Nanobody substitutions against a bacterial Roadblock/LAMTOR2 domain protein

The surface that the nanobody covered on this bacterial Roadblock/LAMTOR2 domain-containing protein comprised a glycine-rich helix face, a largely hydrophobic patch between that helix and nearby strands, and an acidic loop. All structures and effects on binding described here were computed, so they are presumably fair estimates but not measurements.

Target sequence: MDENVLATVRRLPGVRSAHLLTPLTSVAGLGDLEASQLSLLSALVGALGQASEGTGVGALSEAMIEGLNGSIVARSLGEDIGAIVVTEAKANLGLIRLELRKLPRSSP

Starting nanobody, numbered sequentially and not by an antibody scheme: EVQLVESGGGQVETGGSLRLSCQASGSTFSVLSYAWFRQRPGKEREFVATINSIDGSTTYGSSVKGRFTISRDNAKSTVYLQMNSLKPEDTAVYYCYAQRLFKGSWGQGTQVTVSS

Folding the sequences together gives this model.
């Protein structure tokens, strides 16, 4: 999946950065996240997925972390790839989530 | 895709031991963690143990901690559950589970029966 798929999302108001995420390595994107932070987010997404499956909620499709100064939105783009978006506090999360849903999905 | 095949189930007396195996195949390099779950008669599926594929750290459900050990052989793509000091309450179908980034894969399960 080409990094260019995130270009529209990166341009949305209030988006600080957007990244592709894979299970082995963080995929470089635009923004200020280090590779170690992307690796941590990958591990957290995996743990959420295991909990979601274990409780019967099903495969993880989207997760959001809301902090005092912004949010992190993770969305599946396929079984082994996702988008991570880091936002400012005032970002329009509804719009960001809608744009994430338009992204091409990788099939197995 | 990741395919999982469990083996090693069977019948054992209270206080006995069994070792379950889970053979993983397919895109196993993308697996972030492996886990065992179980479903006891009349109960919902419950967490038993997990092992992180990267650093090997393990976590256990409270009912099995100290009695069960999860381990992994990377070279064989195999995950194990060593079950010691078995109790009738451990009677269940045991499922192997593999978590990729956004996809979980389940084995078909293996029956463990602990007789009094």
């Amino acid at each position: 999946m080409d990094e260019n798929v995130l270009a529209t999302v990166r341009r949305l108001p209030g988006v600080r950065s957007a990244h592709l995420l894979t299970p082995l390595t963080s995929v470089a994107g635009l923004g200020d996240l280090e590779a170690s932070q992307l690796s941590l987010l990958s591990a957290l997404v995996g743990a959420l997925g295991q909990a979601s499956e274990g409780t019967g909620v099903g495969a993880l499709s989207e997760a959001m972390i809301e902090g005092l100064n912004g949010s992190i939105v993770a969305r599946s783009l396929g079984e082994d790839i996702g988008a991570i978006v880091v936002t400012e506090a005032k970002a329009n999360l509804g719009l960001i989530r809608l744009e994430l849903r338009k992204l091409p999905r990788s099939s197995p | 895709e990741v395919q999982l095949v469990e083996s090693g189930g069977g019948q054992v007396e209270t206080g006995g031991s069994l070792r379950l195996s889970c053979q993983a195949s397919g895109s196993t390099f993308s697996v972030l963690s492996y886990a065992w779950f179980r479903q006891r008669p009349g109960k919902e599926r419950e967490f038993v143990a997990t092992i992180n594929s990267i650093d090997g750290s393990t976590t256990y459900g409270s009912s099995v901690k100290g009695r069960f050990t999860i381990s992994r052989d990377n070279a064989k793509s195999t995950v194990y559950l060593q079950m010691n000091s078995l109790k009738p309450e451990d009677t269940a179908v045991y499922y192997c589970y593999a978590q990729r980034l956004f996809k979980g894969s389940w084995g078909q399960g293996t029956q463990v029966t602990v007789s009094s």

In the starting model, Leu101 and Phe102 of the binder's CDR3 lay in the hydrophobic patch, flanked by Arg100 and Lys103, which formed salt bridges with the acidic loop. CDR1 rested on target Pro23 and Leu24, and several other binder residues covered the helix around target Gln50 and Glu53. Each mutant was made from the current lead, initially this design, and compared with it.

Mutant 1, L32F with G104S, was predicted to bind much more weakly. In the current lead, Leu32 of CDR1 rested on target Pro23, and Gly104 of CDR3 only grazed target Glu53. Both substitutions added bulk and may have caused crowding, but the mutant could not be placed reliably on the target, so its contacts were unknown.

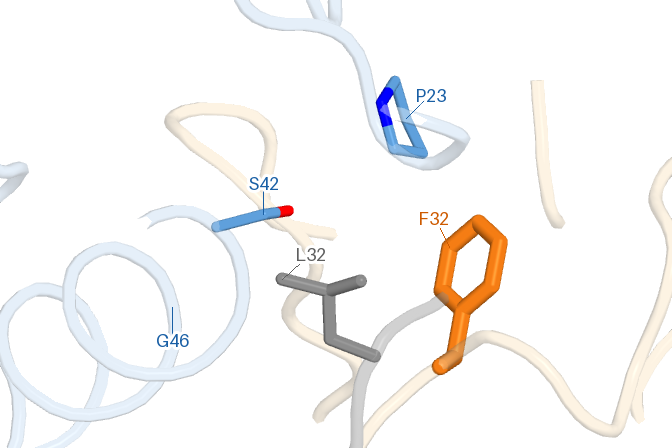
L32F near target Pro23, Ser42 and Gly46, with the old side chain in gray, the new one in orange and target residues in blue. Throughout, dashed lines are the polar contacts of just the one model drawn; the text goes by what most predictions agree on, which may be fewer bonds.

Mutant 2 combined Y97W and R100S in CDR3, and predicted affinity decreased sharply. Tyr97 had lain against target Gln50 and Glu53, while Arg100 had paired with target Glu79 and Asp80. Serine cannot form salt bridges and tryptophan needs more room than tyrosine, but without a dependable model of the complex, neither could be singled out.

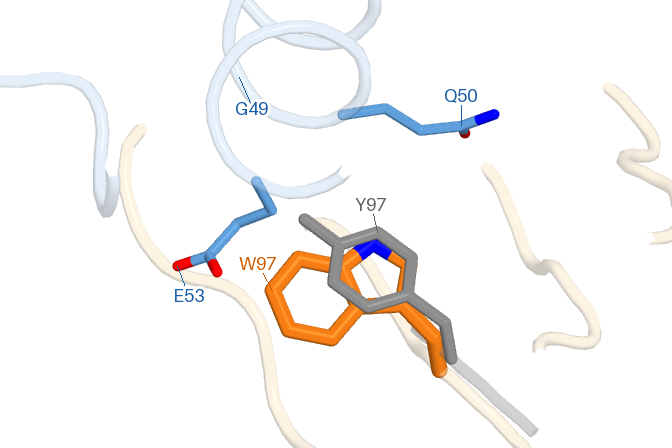
Y97W beside target Gly49, Gln50 and Glu53.

Mutant 3, R100L with G104D, came out far behind in the prediction. It removed the binder's Arg100 charge beside target Glu79 and Asp80 and added a carboxylate at a position close to target Glu53. A more negative CDR3 plausibly suited this acidic surface poorly, although the mutant's binding geometry was unresolved.

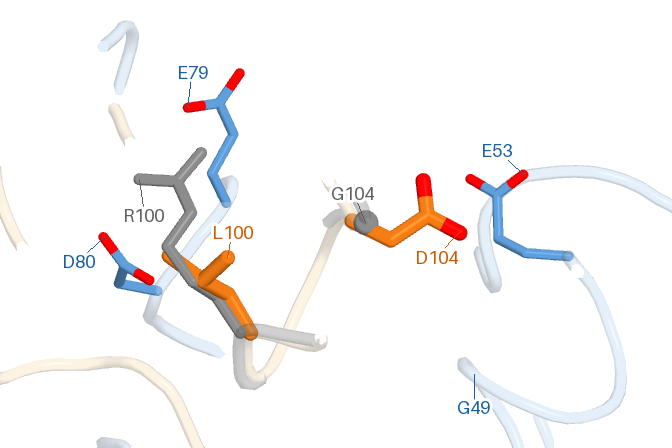
R100L and G104D laid onto the earlier design's pose, with target Gly49, Glu53, Glu79 and Asp80.

In mutant 4, the combination of F29Y, L101W and F102Y was computed to be highly unfavorable. Phe29 had touched target Leu24. Leu101 had nestled among target Leu21, Val45 and Ile81, and Phe102 against target Val45, Leu60 and the strand residues around them. No trustworthy arrangement emerged, perhaps because these two enclosed CDR3 sites had little room for an indole or an extra hydroxyl.

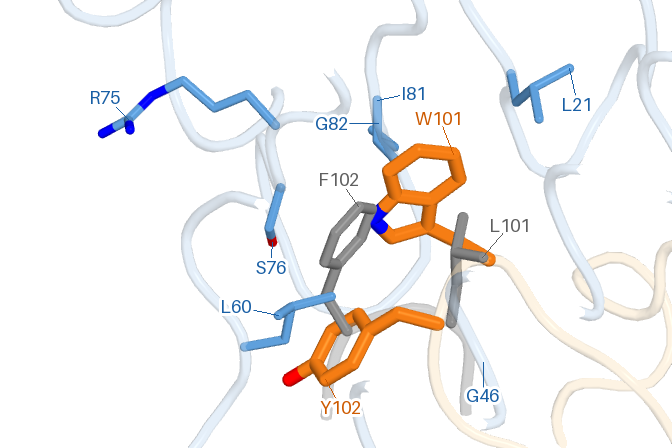
L101W and F102Y among target Leu21, Leu60, Arg75, Ser76 and Ile81.

Mutant 5 carried S30N, L32F and L101P and was predicted to bind more weakly. Binder Ser30 and Leu32 had both contacted target Pro23. Proline at binder position 101 would give up leucine's reach into the hydrophobic patch and restrict the backbone, a possible cost that the uncertain model could not confirm.

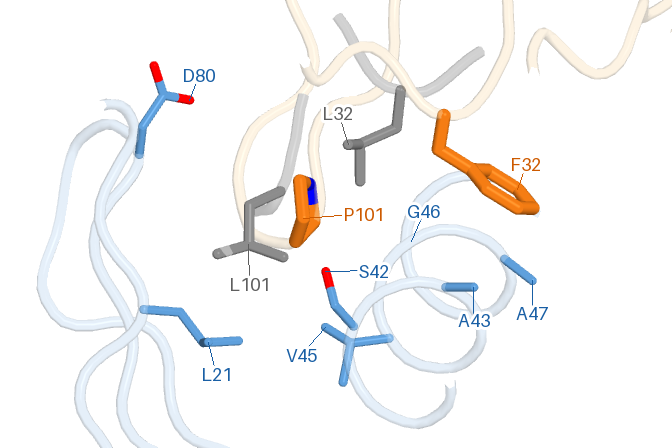
L101P and L32F with target Leu21, Ser42, Val45, Gly46 and Asp80.

With F29S, Y97F and F102L in mutant 6, the modelled interface deteriorated severely. All three substitutions trimmed side chains that had touched the target, at Leu24, the helix and the hydrophobic patch respectively. Lost packing was a reasonable inference, though the new contacts could not be established.

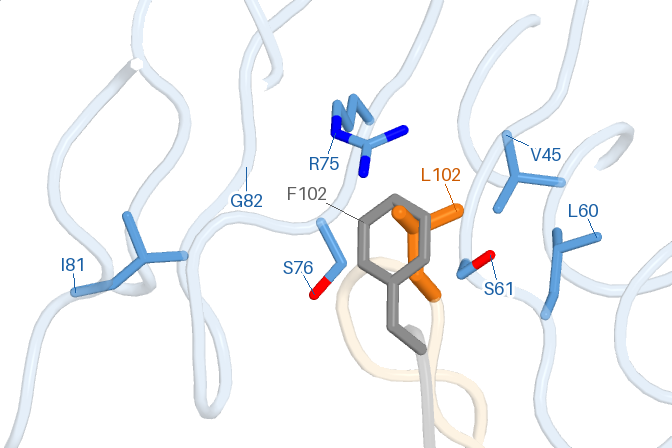
F102L among target Val45, Leu60, Ser61, Arg75 and Ile81.

Mutant 7 paired L32Q with F102L, and predicted affinity again fell steeply. A polar amide replaced the leucine on target Pro23, and the ring against target Val45 and Leu60 was gone. Neither mutant containing F102L had a well-defined placement, which suggested that the ring mattered, but that substitution was never tried alone.

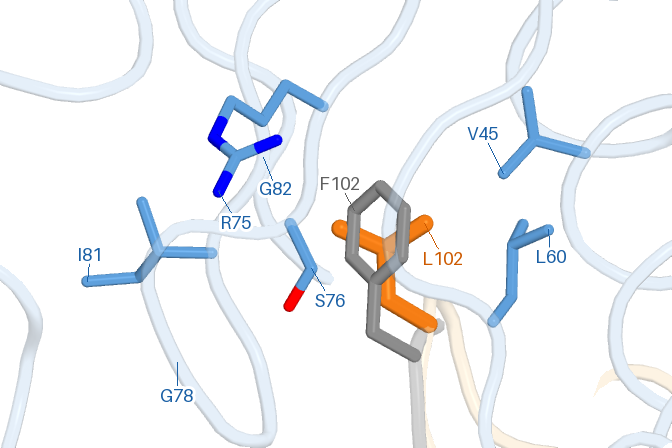
F102L with target Val45, Leu60, Ser76, Gly78 and Gly82.

Mutant 8, made up of F29T, S30F and R100K, came out behind in the prediction. It shifted aromatic bulk along CDR1, from the position touching target Leu24 to the one touching Pro23. Lysine kept the charge that had faced target Glu79 and Asp80, though with a different reach and hydrogen-bonding geometry. The complex was too uncertain to show which change mattered.

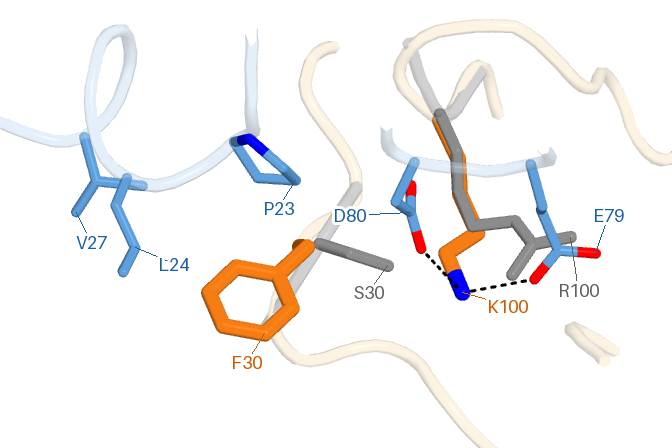
R100K and S30F near target Pro23, Leu24, Glu79 and Asp80.

Mutant 9, S33N with R100N, was predicted to bind more tightly. In CDR1, Ser33 had hydrogen-bonded to target Gln50, whereas Asn33 reached the backbone of target Gly46, where the lack of a side chain leaves the helix accessible. Asn100 gave up both salt bridges but still touched target Asp80. Binder Ser30 and the Leu101 backbone gained hydrogen bonds to that aspartate, and the binder's Glu1 backbone gained one to target Glu79, while Gln99 lost its packing against target Gln50. The new bonds may have outweighed the losses. Both substitutions were carried forward in the current lead.

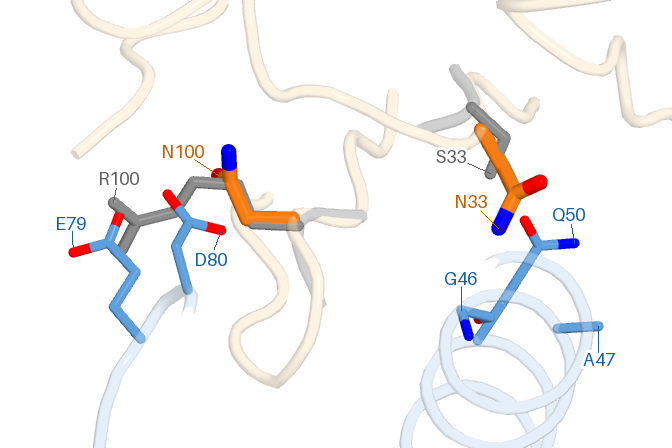
R100N and S33N with target Gly46, Gln50, Glu79 and Asp80.

Mutant 10 introduced I54K and K103H, a pair computed to be strongly unfavorable. Ile54 of CDR2 had touched target Leu24, and Lys103 had lain against target Glu79. Adding a charge beside a leucine while largely removing one beside a glutamate may have mismatched both sites, but no reliable complex was obtained.

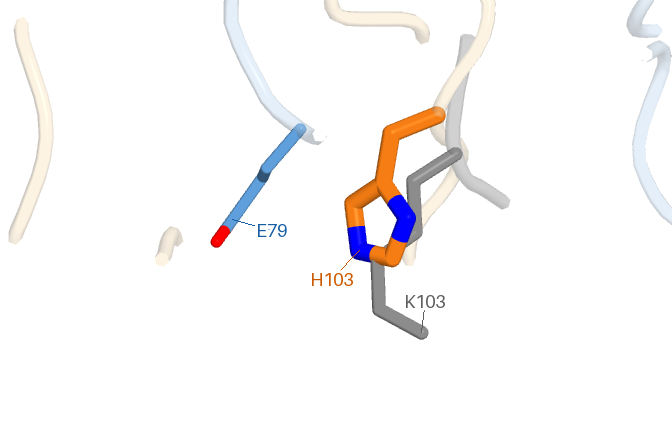
K103H beside target Glu79.

For mutant 11, N100K with L101A, predicted affinity decreased greatly. Asn100 had contacted target Asp80, and Leu101 had spanned the patch from target Leu21 to Ile81. The mutant's position on the target was unclear. Since lysine should be electrostatically compatible with the acidic loop, the space left by alanine seemed the likelier cause.

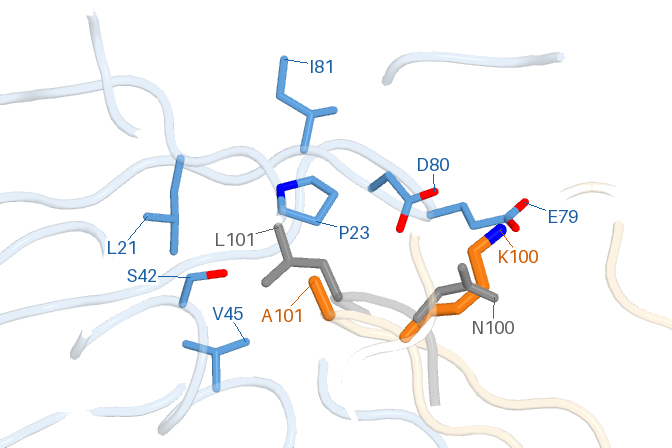
L101A and N100K laid onto the earlier design's pose, with target Leu21, Val45, Glu79, Asp80 and Ile81.

With I54L and Y97F in mutant 12, the modelled interface improved. Leu54 made no lasting contact where isoleucine had met target Leu24. Phe97 kept tyrosine's packing against target Gln50 and Glu53, so the hydroxyl appeared dispensable, and the binder's framework Trp106 gained a hydrogen bond to Glu53. That bond may have helped, but neither substitution could be credited alone. This mutant became the current lead, even though Y97F had also been part of the unfavorable mutant 6.

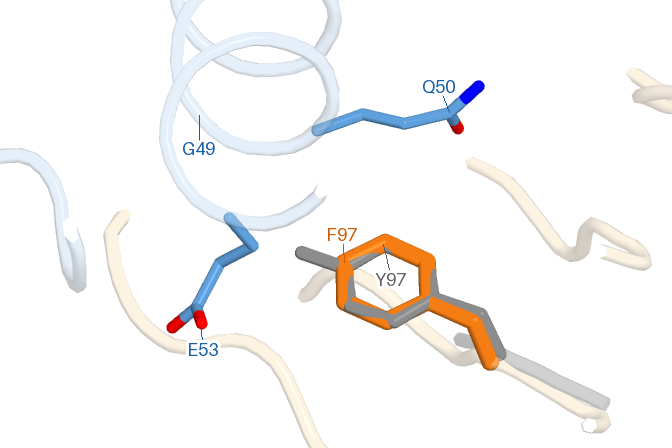
Y97F against target Gly49, Gln50 and Glu53.

Mutant 13, S30I with L101Q, was predicted to bind more weakly. Ile30 stayed on target Pro23 but lacked serine's hydrogen bond to Asp80. Gln101 bonded to target Ser42 and the backbones of Thr22 and Asp80, yet lost leucine's packing with Leu21, Val45 and Ile81. Binder Phe102 and Lys103 gained backbone bonds to target Asp80, while binder Glu1 and Ser27 let go of target Glu79, and Leu32 of target Pro23. The added polar contacts apparently did not repay the loss of hydrophobic burial.

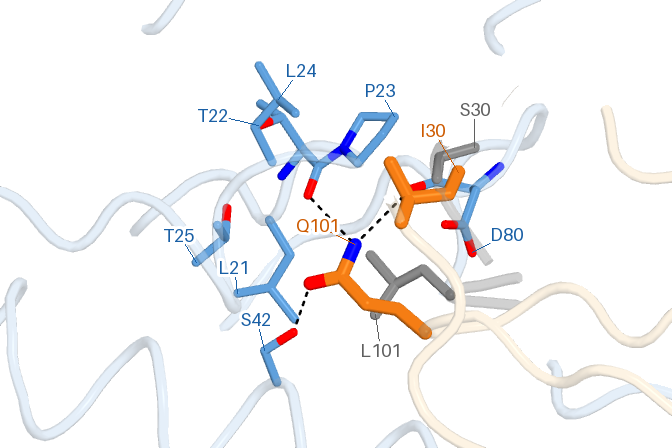
L101Q and S30I with target Leu21, Thr22, Pro23, Ser42 and Asp80.

Mutant 14 combined L54I and G104P and came out far behind in the prediction. Neither residue at binder position 54 held a steady contact. Pro104 pressed against target Glu53 and Ala59, where glycine had only brushed Glu53, and binder Glu1, Ser27 and Leu32 lost contacts with the target. Because earlier leads had tolerated Ile54, strain or crowding from proline was the more plausible explanation.

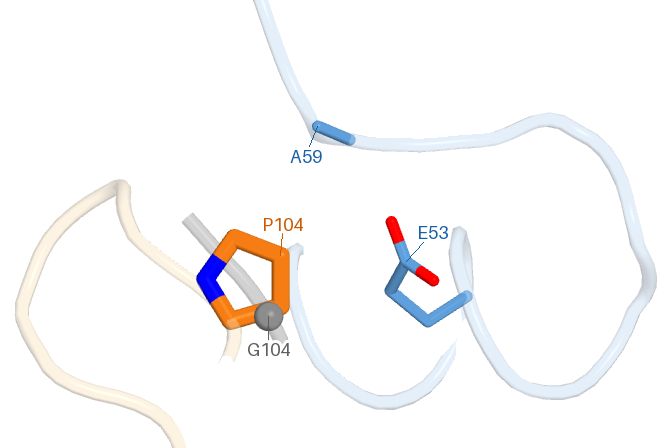
G104P beside target Glu53 and Ala59.

In mutant 15, L32F and F97P were together computed to be very unfavorable. Proline removed the ring lying on target Gln50 and Glu53 and may have distorted the base of CDR3, while Phe32 enlarged a side chain that had rested on target Pro23. As with the other mutants containing L32F, no convincing binding mode was found.

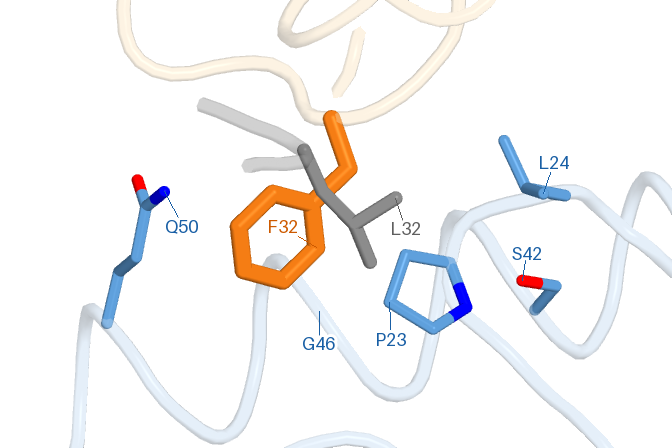
L32F near target Pro23, Leu24, Ser42, Gly46 and Gln50.

Mutant 16 carried S30I, V31I and N100R, and predicted affinity increased. Ile30 traded the hydrogen bond to target Asp80 for packing across both Pro23 and Leu24, while binder residue 31 still made no stable contact. Arg100 restored the salt bridges to target Glu79 and Asp80. Binder Asn33 regained its bond to target Gly46, which had lapsed in the current lead, and Phe102 gained packing against target Glu79, although binder Glu1, Ser27 and Leu32 lost contacts. Nonpolar coverage and charge pairing may both have contributed, and all three substitutions were kept.

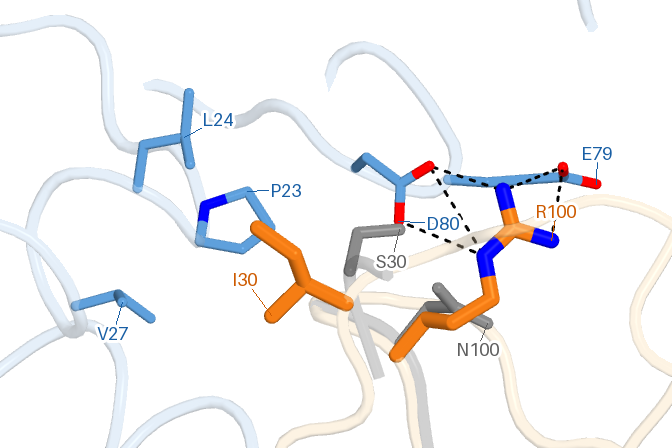
N100R and S30I with target Pro23, Leu24, Glu79 and Asp80.

Mutant 16 was the best design overall, with a confidently modelled interface and much higher predicted affinity than the start. It differed from the start by S30I, V31I, S33N, I54L and Y97F.

Final sequence: EVQLVESGGGQVETGGSLRLSCQASGSTFIILNYAWFRQRPGKEREFVATINSLDGSTTYGSSVKGRFTISRDNAKSTVYLQMNSLKPEDTAVYYCFAQRLFKGSWGQGTQVTVSS

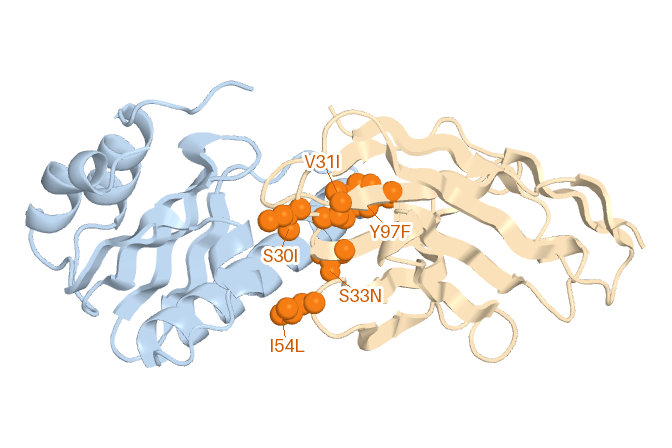
The final complex, with the target in pale blue, the binder in pale orange and side chains that differ from the start as orange spheres.

The predictions favored a binder anchored by Leu101 and Phe102 in the hydrophobic patch around target Val45 and Ile81. At the acidic loop they favored Arg100 and Lys103, although asparagine also served at 100 alongside Asn33. Along the target helix, the preferred set was Asn33 as a hydrogen-bond donor and a phenyl ring at 97, supported by the unchanged Phe37, Thr50, Gln99 and Trp106. Nonpolar Ile30 suited target Pro23 and Leu24. The predictions disfavored mutants that shrank, enlarged or added polarity to binder positions 101 and 102, replaced Leu32 or Gly104, or put proline in CDR3. Since every mutant carried several substitutions, these preferences were inferred from combinations.